Designing a minibinder against a bacterial MOSC domain

The target is a bacterial MOSC domain-containing protein, with this sequence: MTGRLIAIARRAKPRLPMESLTAAAVTVEAGVEGDIRGRPGDRQVTVLAIEAFKAAVADVPGADPATPWTTRRANLLVEGIDLPRQPGAVLTIGTLTLEVTGETEPCERMDAQLPGLTAALTPDWRGGVTCRVLASGRVAIGDGVVVGV

The starting binder has 66 residues and is built from two helices: DAYLARYYYLMGVAFAKRADRMAPLLARRQAGEELDPADAEDLDDFLIGYARYLVGLRAYLPYIRQ

Folding the sequences together gives this model.
Amino acid sequence: MTGRLIAIARRAKPRLPMESLTAAAVTVEAGVEGDIRGRPGDRQVTVLAIEAFKAAVADVPGADPATPWTTRRANLLVEGIDLPRQPGAVLTIGTLTLEVTGETEPCERMDAQLPGLTAALTPDWRGGVTCRVLASGRVAIGDGVVVGV
Amino acid sequence: DAYLARYYYLMGVAFAKRADRMAPLLARRQAGEELDPADAEDLDDFLIGYARYLVGLRAYLPYIRQ
């Protein structure tokens, strides 16, 4: 199954809103270019599947189905692929290679924007996955997303 | 209420997962270390959110057995 990269976002400083990009360098040294969390580590790049986000929003009573995906702050939004719920799994996006390190644990901050969303994202790694960069690359909206080697 | 019971259960799971990562950060800050800005933001948000959760849970618990 091949997914598609449909959004790229980064945040340069604490408390700032996410900034959308149409393409980005993603490197072992800095993660998504300009991102506050980009330095090496197990939370260097975060990936969210739009289907999991929408399912969570649908579970919140009265929620607007058009709730922006950036409410769950993440670097890379993907569509049409089931993200592996397995640390050590590999994602390839464009020329970038990532290693999944775990789930992006729900962040209670989201409930300021949509009460109930943190709970709804808790099951089944719905909040996405944390990754480290295995091989630096570039990504652009429309790039293919593949699980595995 | 089935929704509220599941809500508080899932929030408890979420905070437990966060607490595993936040506890070392809190210990380092309590020892005087200045945390990276992203980690400091995370820790501050966690402490506020968890306190609010505990207040909400305490108010809810008397009704959970109905």

The site has two neighboring patches. The binder's first helix lies along one that includes the target's acidic E103, E105 and E108 and the uncharged T118, A119, T122 and P123. Its second helix and the connecting loop face the other, which is rich in arginines, including the target's R11, R15, R37, R39, R73 and R109.

All structures and outcomes here are computed, and none is measured. Each trial mutates the incumbent, meaning the best design so far, and is compared with it. Mutations are always in the binder.

1. How does predicted affinity change with F46Y? It rises. In the second helix, F46 makes a backbone hydrogen bond with the target's E108, whereas the more polar tyrosine has no lasting contact with the target. The contacts do not explain the gain, but Y46 joins the incumbent.

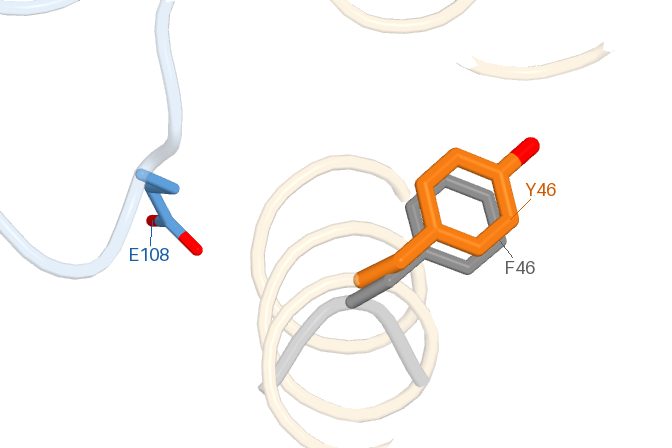
F46Y near the target's E108, with the old side chain in gray, the new one in orange and target residues in blue. Dashes in these pictures mark polar contacts in a single prediction; the text follows the consensus of the predictions, so the two can differ.

2. If the binder carried L10I and R18K, would it bind more strongly? No, it is predicted to weaken. In the first helix, isoleucine keeps L10's contacts with the target's A119 and T122 but misses P123. K18 stays against the target's E105 and gives up C107, while gaining a hydrogen bond to P106's backbone and a salt bridge to E108. Lost packing may outweigh the new bonds, though either mutation could be responsible.

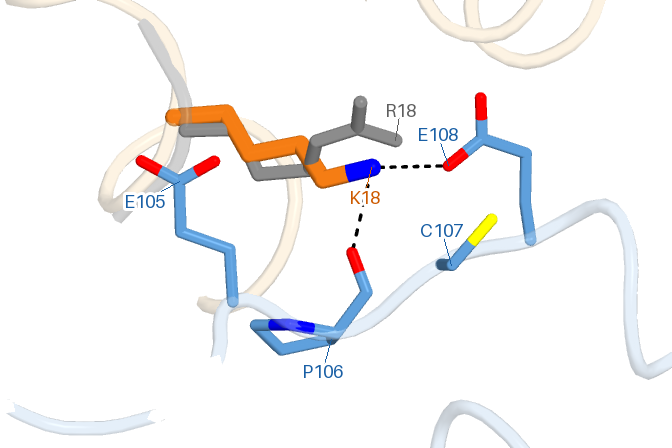
R18K beside the target's E105, P106, C107 and E108.

3. Is the pair Y7F and R21F deleterious to binding? Yes, the prediction is deleterious. Both sit in the first helix, where F7 rests on the target's G116 and A119 just as tyrosine does. F21 touches the target's E105 but cannot form arginine's salt bridge with it, and it leaves R43. That makes R21F the likelier culprit, even though it removes a positive charge from near the target's R37 and R43.

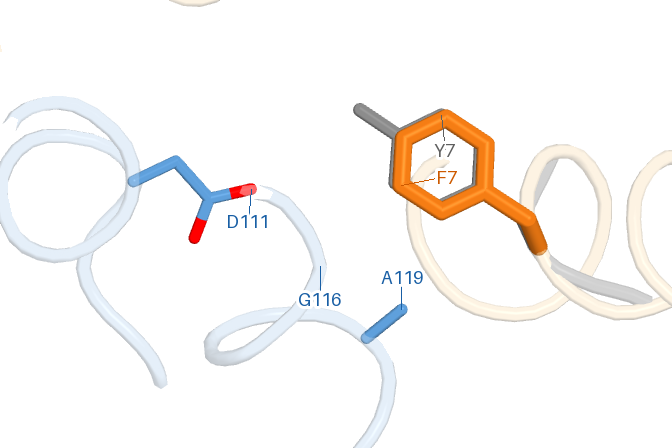
Y7F with the target's D111, G116 and A119.

4. Are L10N and K17R a gain, a loss or a wash? A predicted loss. N10 still reaches the target's A119, T122 and P123, but puts a polar amide on a largely nonpolar surface. R17 keeps lysine's salt bridge to the target's E103 and drops its hydrogen bond to the backbone of T122. Either could plausibly be costly.

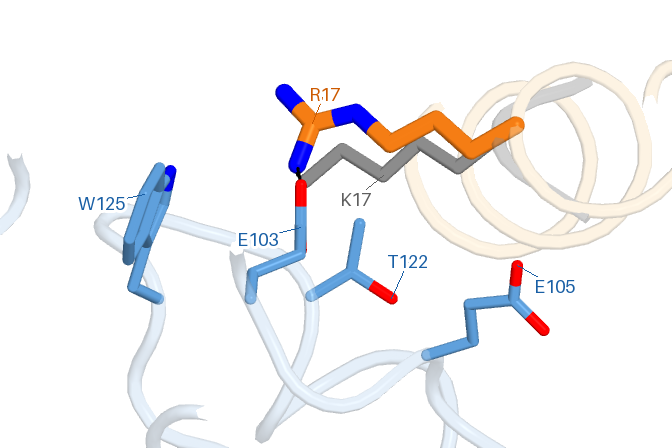
K17R among the target's E103, E105, T122 and W125.

5. Would R18N with A38Y compromise the binder's hold? Yes, the modelled hold loosens. The short, neutral N18 hydrogen-bonds to the target's P106 backbone but no longer lies against E105 and C107, and the binder's R21 loses its bridge to E105. Early in the second helix, the bulky Y38 keeps the target's I36 and trades R37 for R39. The two effects cannot be separated.

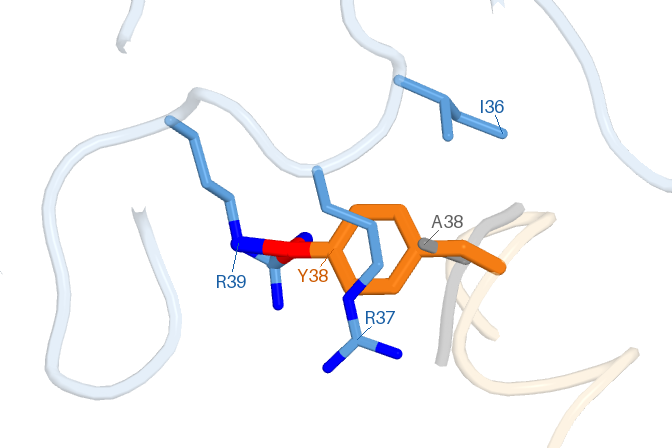
A38Y next to the target's I36, R37 and R39.

6. Is binding preserved, improved or reduced following R6P and E41N? Predicted binding is sharply reduced. E41, in the second helix, forms salt bridges with the target's R11, R15 and R73 and a hydrogen bond to R15's backbone. Neutral asparagine loses all of these, keeping only the contact with P14. R6 merely grazes the target's P123, but proline loses that touch and may disrupt the first helix, so it could share the blame.

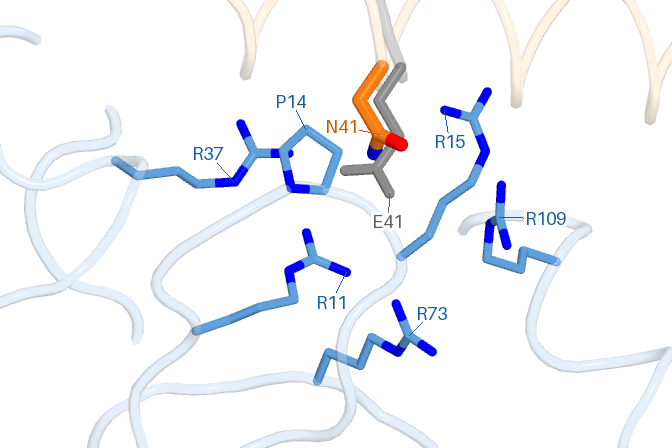
E41N with the target's R11, P14, R15, R37, R73 and R109.

7. What do Y53F and R65S do to predicted affinity? It holds steady. Both positions are in the second helix, and neither engages the target before or after mutation. The incumbent stays.

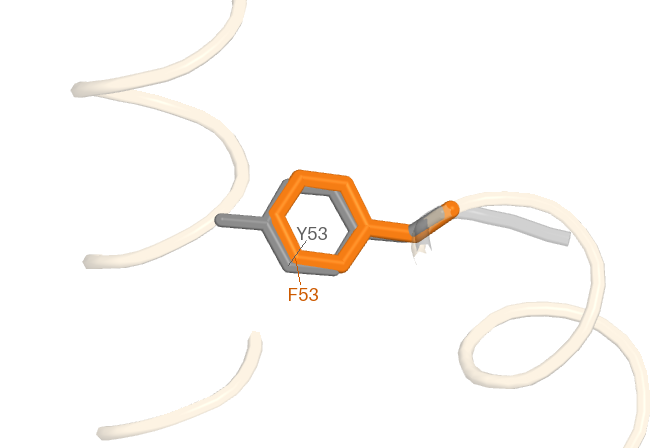
Y53F, with no target residue close enough to draw.

8. Would R65S alone strengthen binding? No, predicted binding stays about the same. Near the binder's C-terminus, neither arginine nor serine settles against the target. Together with the previous trial, this suggests that Y53F is also neutral.

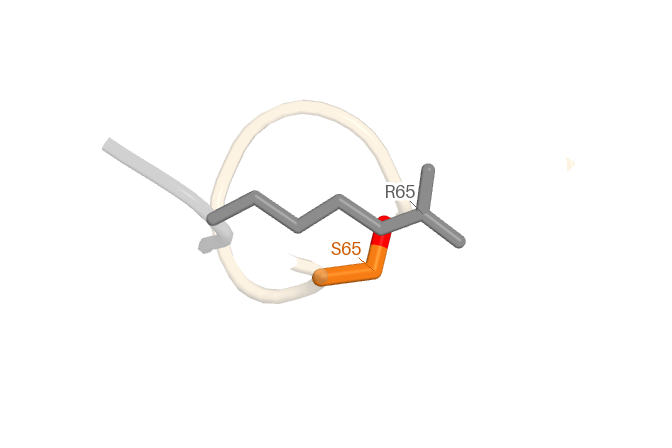
R65S, with the old binder laid onto the new pose and no target residue close enough to draw.

9. Is D36N harmful to binding? No, it is predicted to be neutral. The loop residue D36 forms a salt bridge with the target's R39, which the similarly sized but uncharged asparagine only brushes. This bridge appears dispensable, and the incumbent is unchanged.

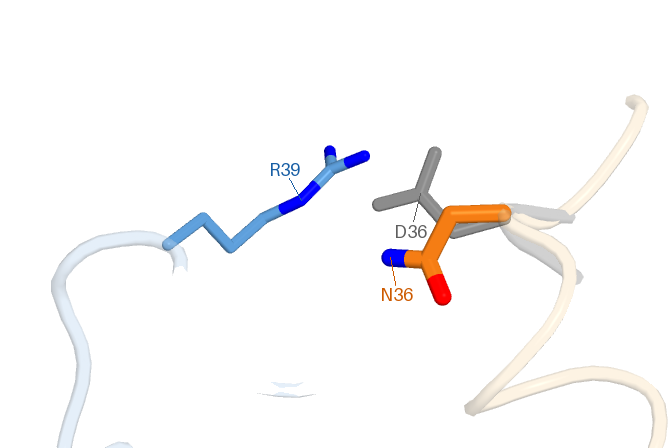
D36N beside the target's R39.

10. Gain, loss or wash for A14Y with D45Y? A large predicted loss. In the first helix, A14 touches the target's P106, while tyrosine extends to E108 and T118 and hydrogen-bonds with P106 and E108. In the second, Y45 still leans on the target's R109 but loses aspartate's salt bridges to R15 and R109. The binder's E41 also lets go of R73. The new contacts probably cannot repay the lost charge pairing, and the larger ring at 14 may itself crowd the interface.

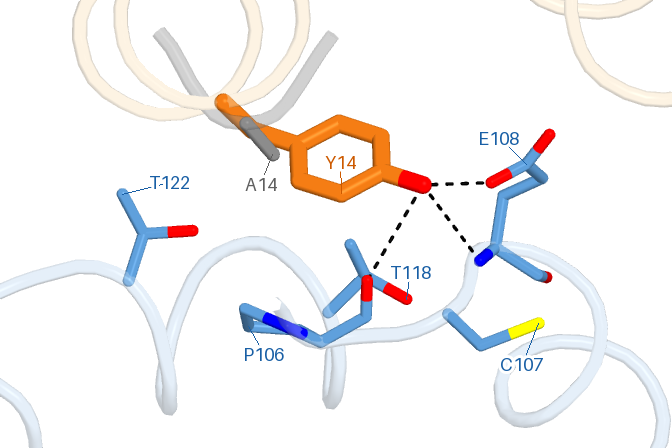
A14Y among the target's P106, C107, E108, T118 and T122.

11. Would F15Y and A38D loosen the binder's grip? Probably not, as the modelled grip is about the same. Y15, in the first helix, lies against the target's E108 as phenylalanine does. D38 keeps alanine's contacts and adds salt bridges to the target's R37 and R39, while the binder's L10 slips off T122. Exposed charge pairs may earn little because they compete with water. Neither mutation is kept.

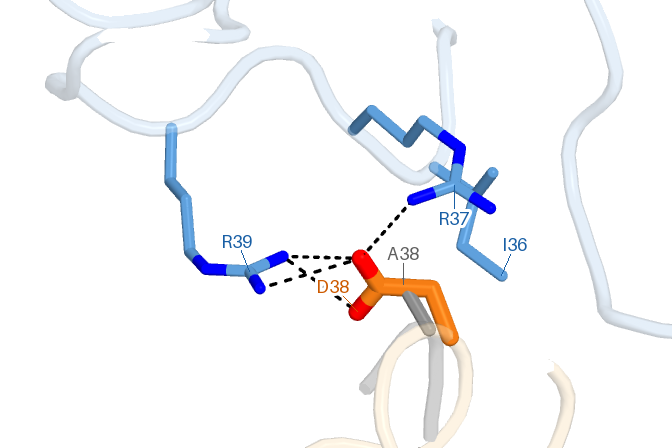
A38D with the target's I36, R37 and R39.

12. Do R18W and E41W preserve, improve or reduce binding? They reduce it in the prediction. W18 covers the target's E105, C107 and E108, and W41 spreads over R11, P14, R15 and R109. However, E41's salt bridges and hydrogen bond vanish, as does the bridge from the binder's D45 to R15. Broad aromatic contact seems a poor substitute for charge on these patches.

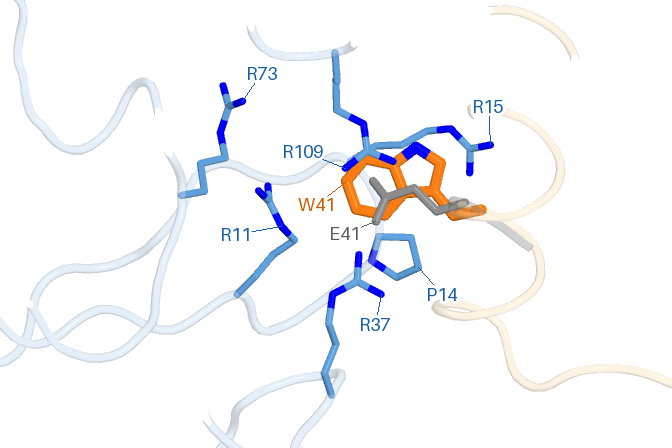
E41W with the target's R11, P14, R15, R37, R73 and R109.

13. How does predicted affinity respond to P24R and G56D? It rises. Neither position, in the first and second helix respectively, holds a contact with the target before or after. Proline and glycine are poor helix formers, so replacing them may steady the fold. Contacts elsewhere offer no clear explanation: the binder's R18 gains a hydrogen bond to the target's P106 backbone but leaves C107, and R21 loses its bridge to E105. Both mutations enter the incumbent.

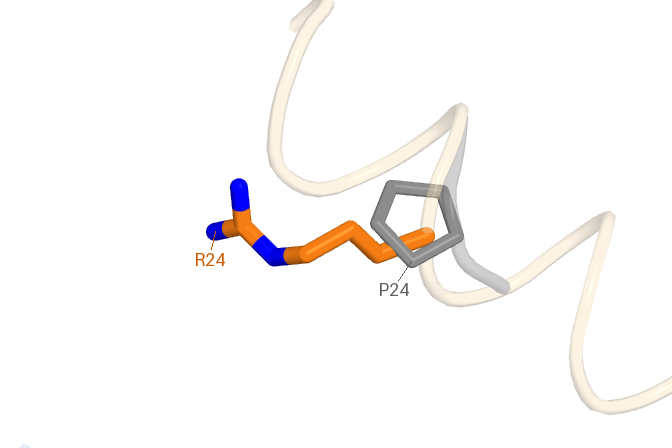
P24R, with no target residue near enough to show.

14. With M11I and R21H, would the binder attach more tightly? No, it is predicted to weaken. I11, in the first helix, meets the target's T118 and A119 as methionine does, and H21 stays against R43 without arginine's like-charge repulsion. Elsewhere, the binder's Y7 and D42 gain polar contacts with D111 and R109 respectively, but E41 loses R73. That loss, or a poorer fit for the branched isoleucine, may account for the result.

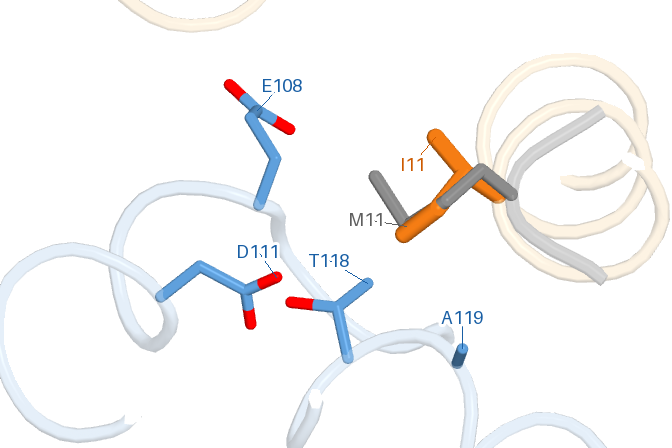
M11I near the target's E108, D111, T118 and A119.

15. Is combining L25D and I48V deleterious? No, the computed effect is neutral. These positions, one in each helix, stay clear of the target with either side chain. The binder's R21 regains its salt bridge to the target's E105, to no evident benefit, and the incumbent stands.

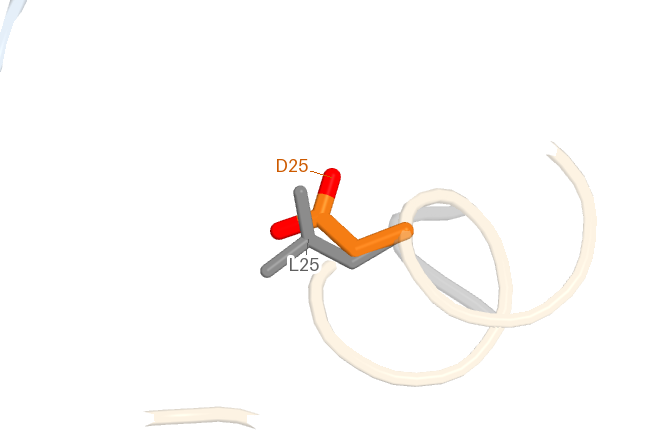
L25D, with no target residue close enough to draw.

16. Is A27R a gain, a loss or a wash? A predicted wash. Late in the first helix, even the long arginine finds no stable partner on the target, and the mutation is not kept.

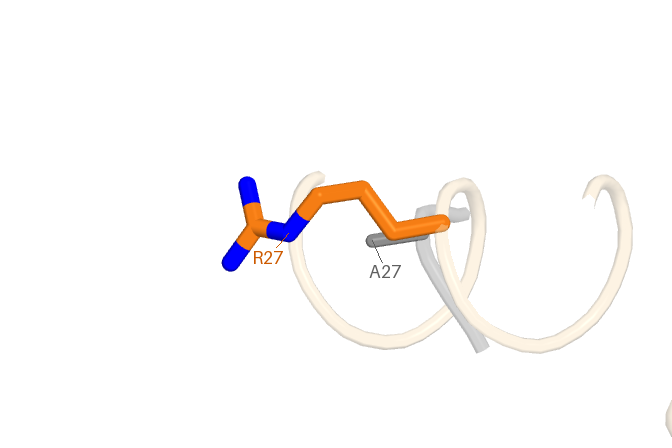
A27R, with no target residue near enough to show.

17. Would R21Q and D45R compromise the hold on the target? Yes, severely, according to the prediction. The variant cannot be placed on the target with confidence, so its contacts are unknown. In the incumbent, R21 lies against the target's R43, and D45 pairs with R15. Reversing the charge at 45 would set an arginine among arginines, a likely source of repulsion, though R21Q may contribute.

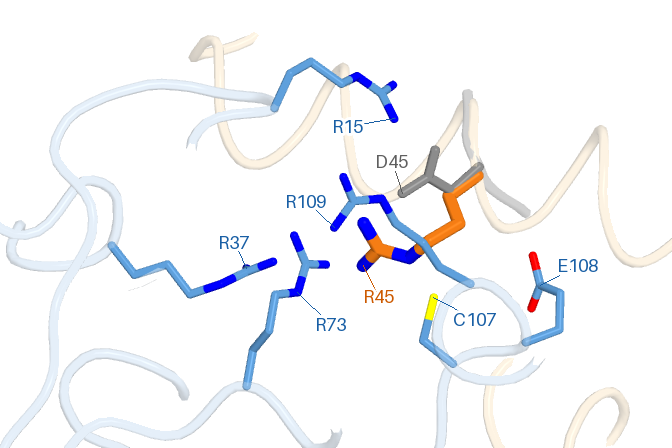
D45R, with the variant laid onto the earlier design's pose, near the target's R15, R37, R73, C107, E108 and R109.

18. Is binding preserved, improved or reduced following Y7S? Predicted binding is preserved. Tyrosine lies across the target's G116 and A119, while the small serine only skims A119. The ring appears to add little, which supports suspecting R21F in trial 3. The incumbent keeps Y7.

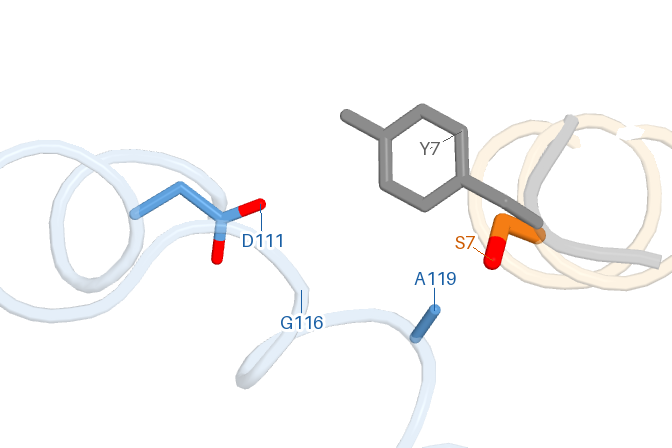
Y7S with the target's D111, G116 and A119.

19. What happens to predicted affinity with L25D and P62D? It rises, and both mutations are kept. Neither engages the target, though the binder's R21 recovers its bridge to the target's E105. L25D and that bridge also appear in the neutral trial 15, which points toward P62D, perhaps because removing proline steadies the end of the second helix. P62D is never tested alone, so this remains an inference.

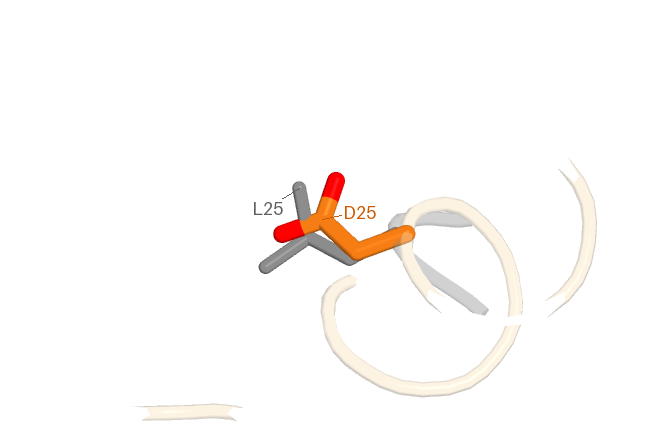
L25D, with no target residue near enough to show.

The best design carries P24R, L25D, F46Y, G56D and P62D: DAYLARYYYLMGVAFAKRADRMARDLARRQAGEELDPADAEDLDDYLIGYARYLVDLRAYLDYIRQ

Its interface is confidently modelled, and its predicted binding is far better than that of the starting design, although none of the mutated residues maintains contact with the target.

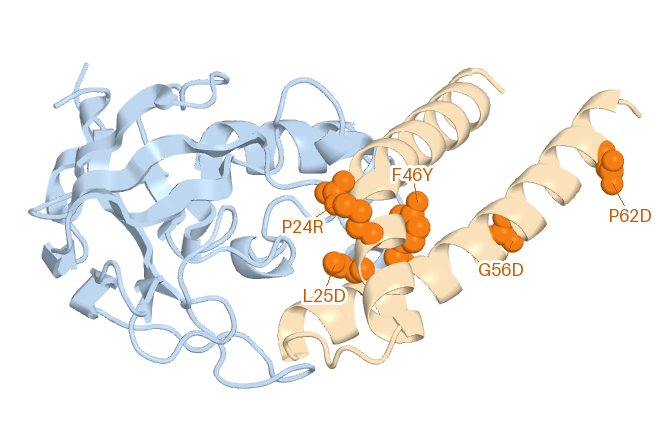
The final complex, with the target in pale blue, the binder in pale orange and side chains that differ from the start as orange spheres.

So what does this target want? The predictions favor acidic side chains facing its arginines, above all the binder's E41 against R11, R15 and R73, and D45 against R15 and R109. The binder's D39 and D42 pair with R37 too, but are untested. Charge at 36 and 38 seems to matter less.

Along the first helix, the predictions favor keeping the nonpolar L10 and M11 on the target's T118 to P123 surface, a small residue at 14, and the basic K17, R18 and R21 opposite E103, E108 and E105. These preferences come from paired mutations, so each is tentative. Position 7 tolerates a much smaller side chain.

The main things to avoid are removing or reversing the charge at 41 or 45, and swapping charged residues for aromatic ones just to add contact. With that interface preserved, the predictions favor changes away from it, especially replacing proline and glycine within the helices.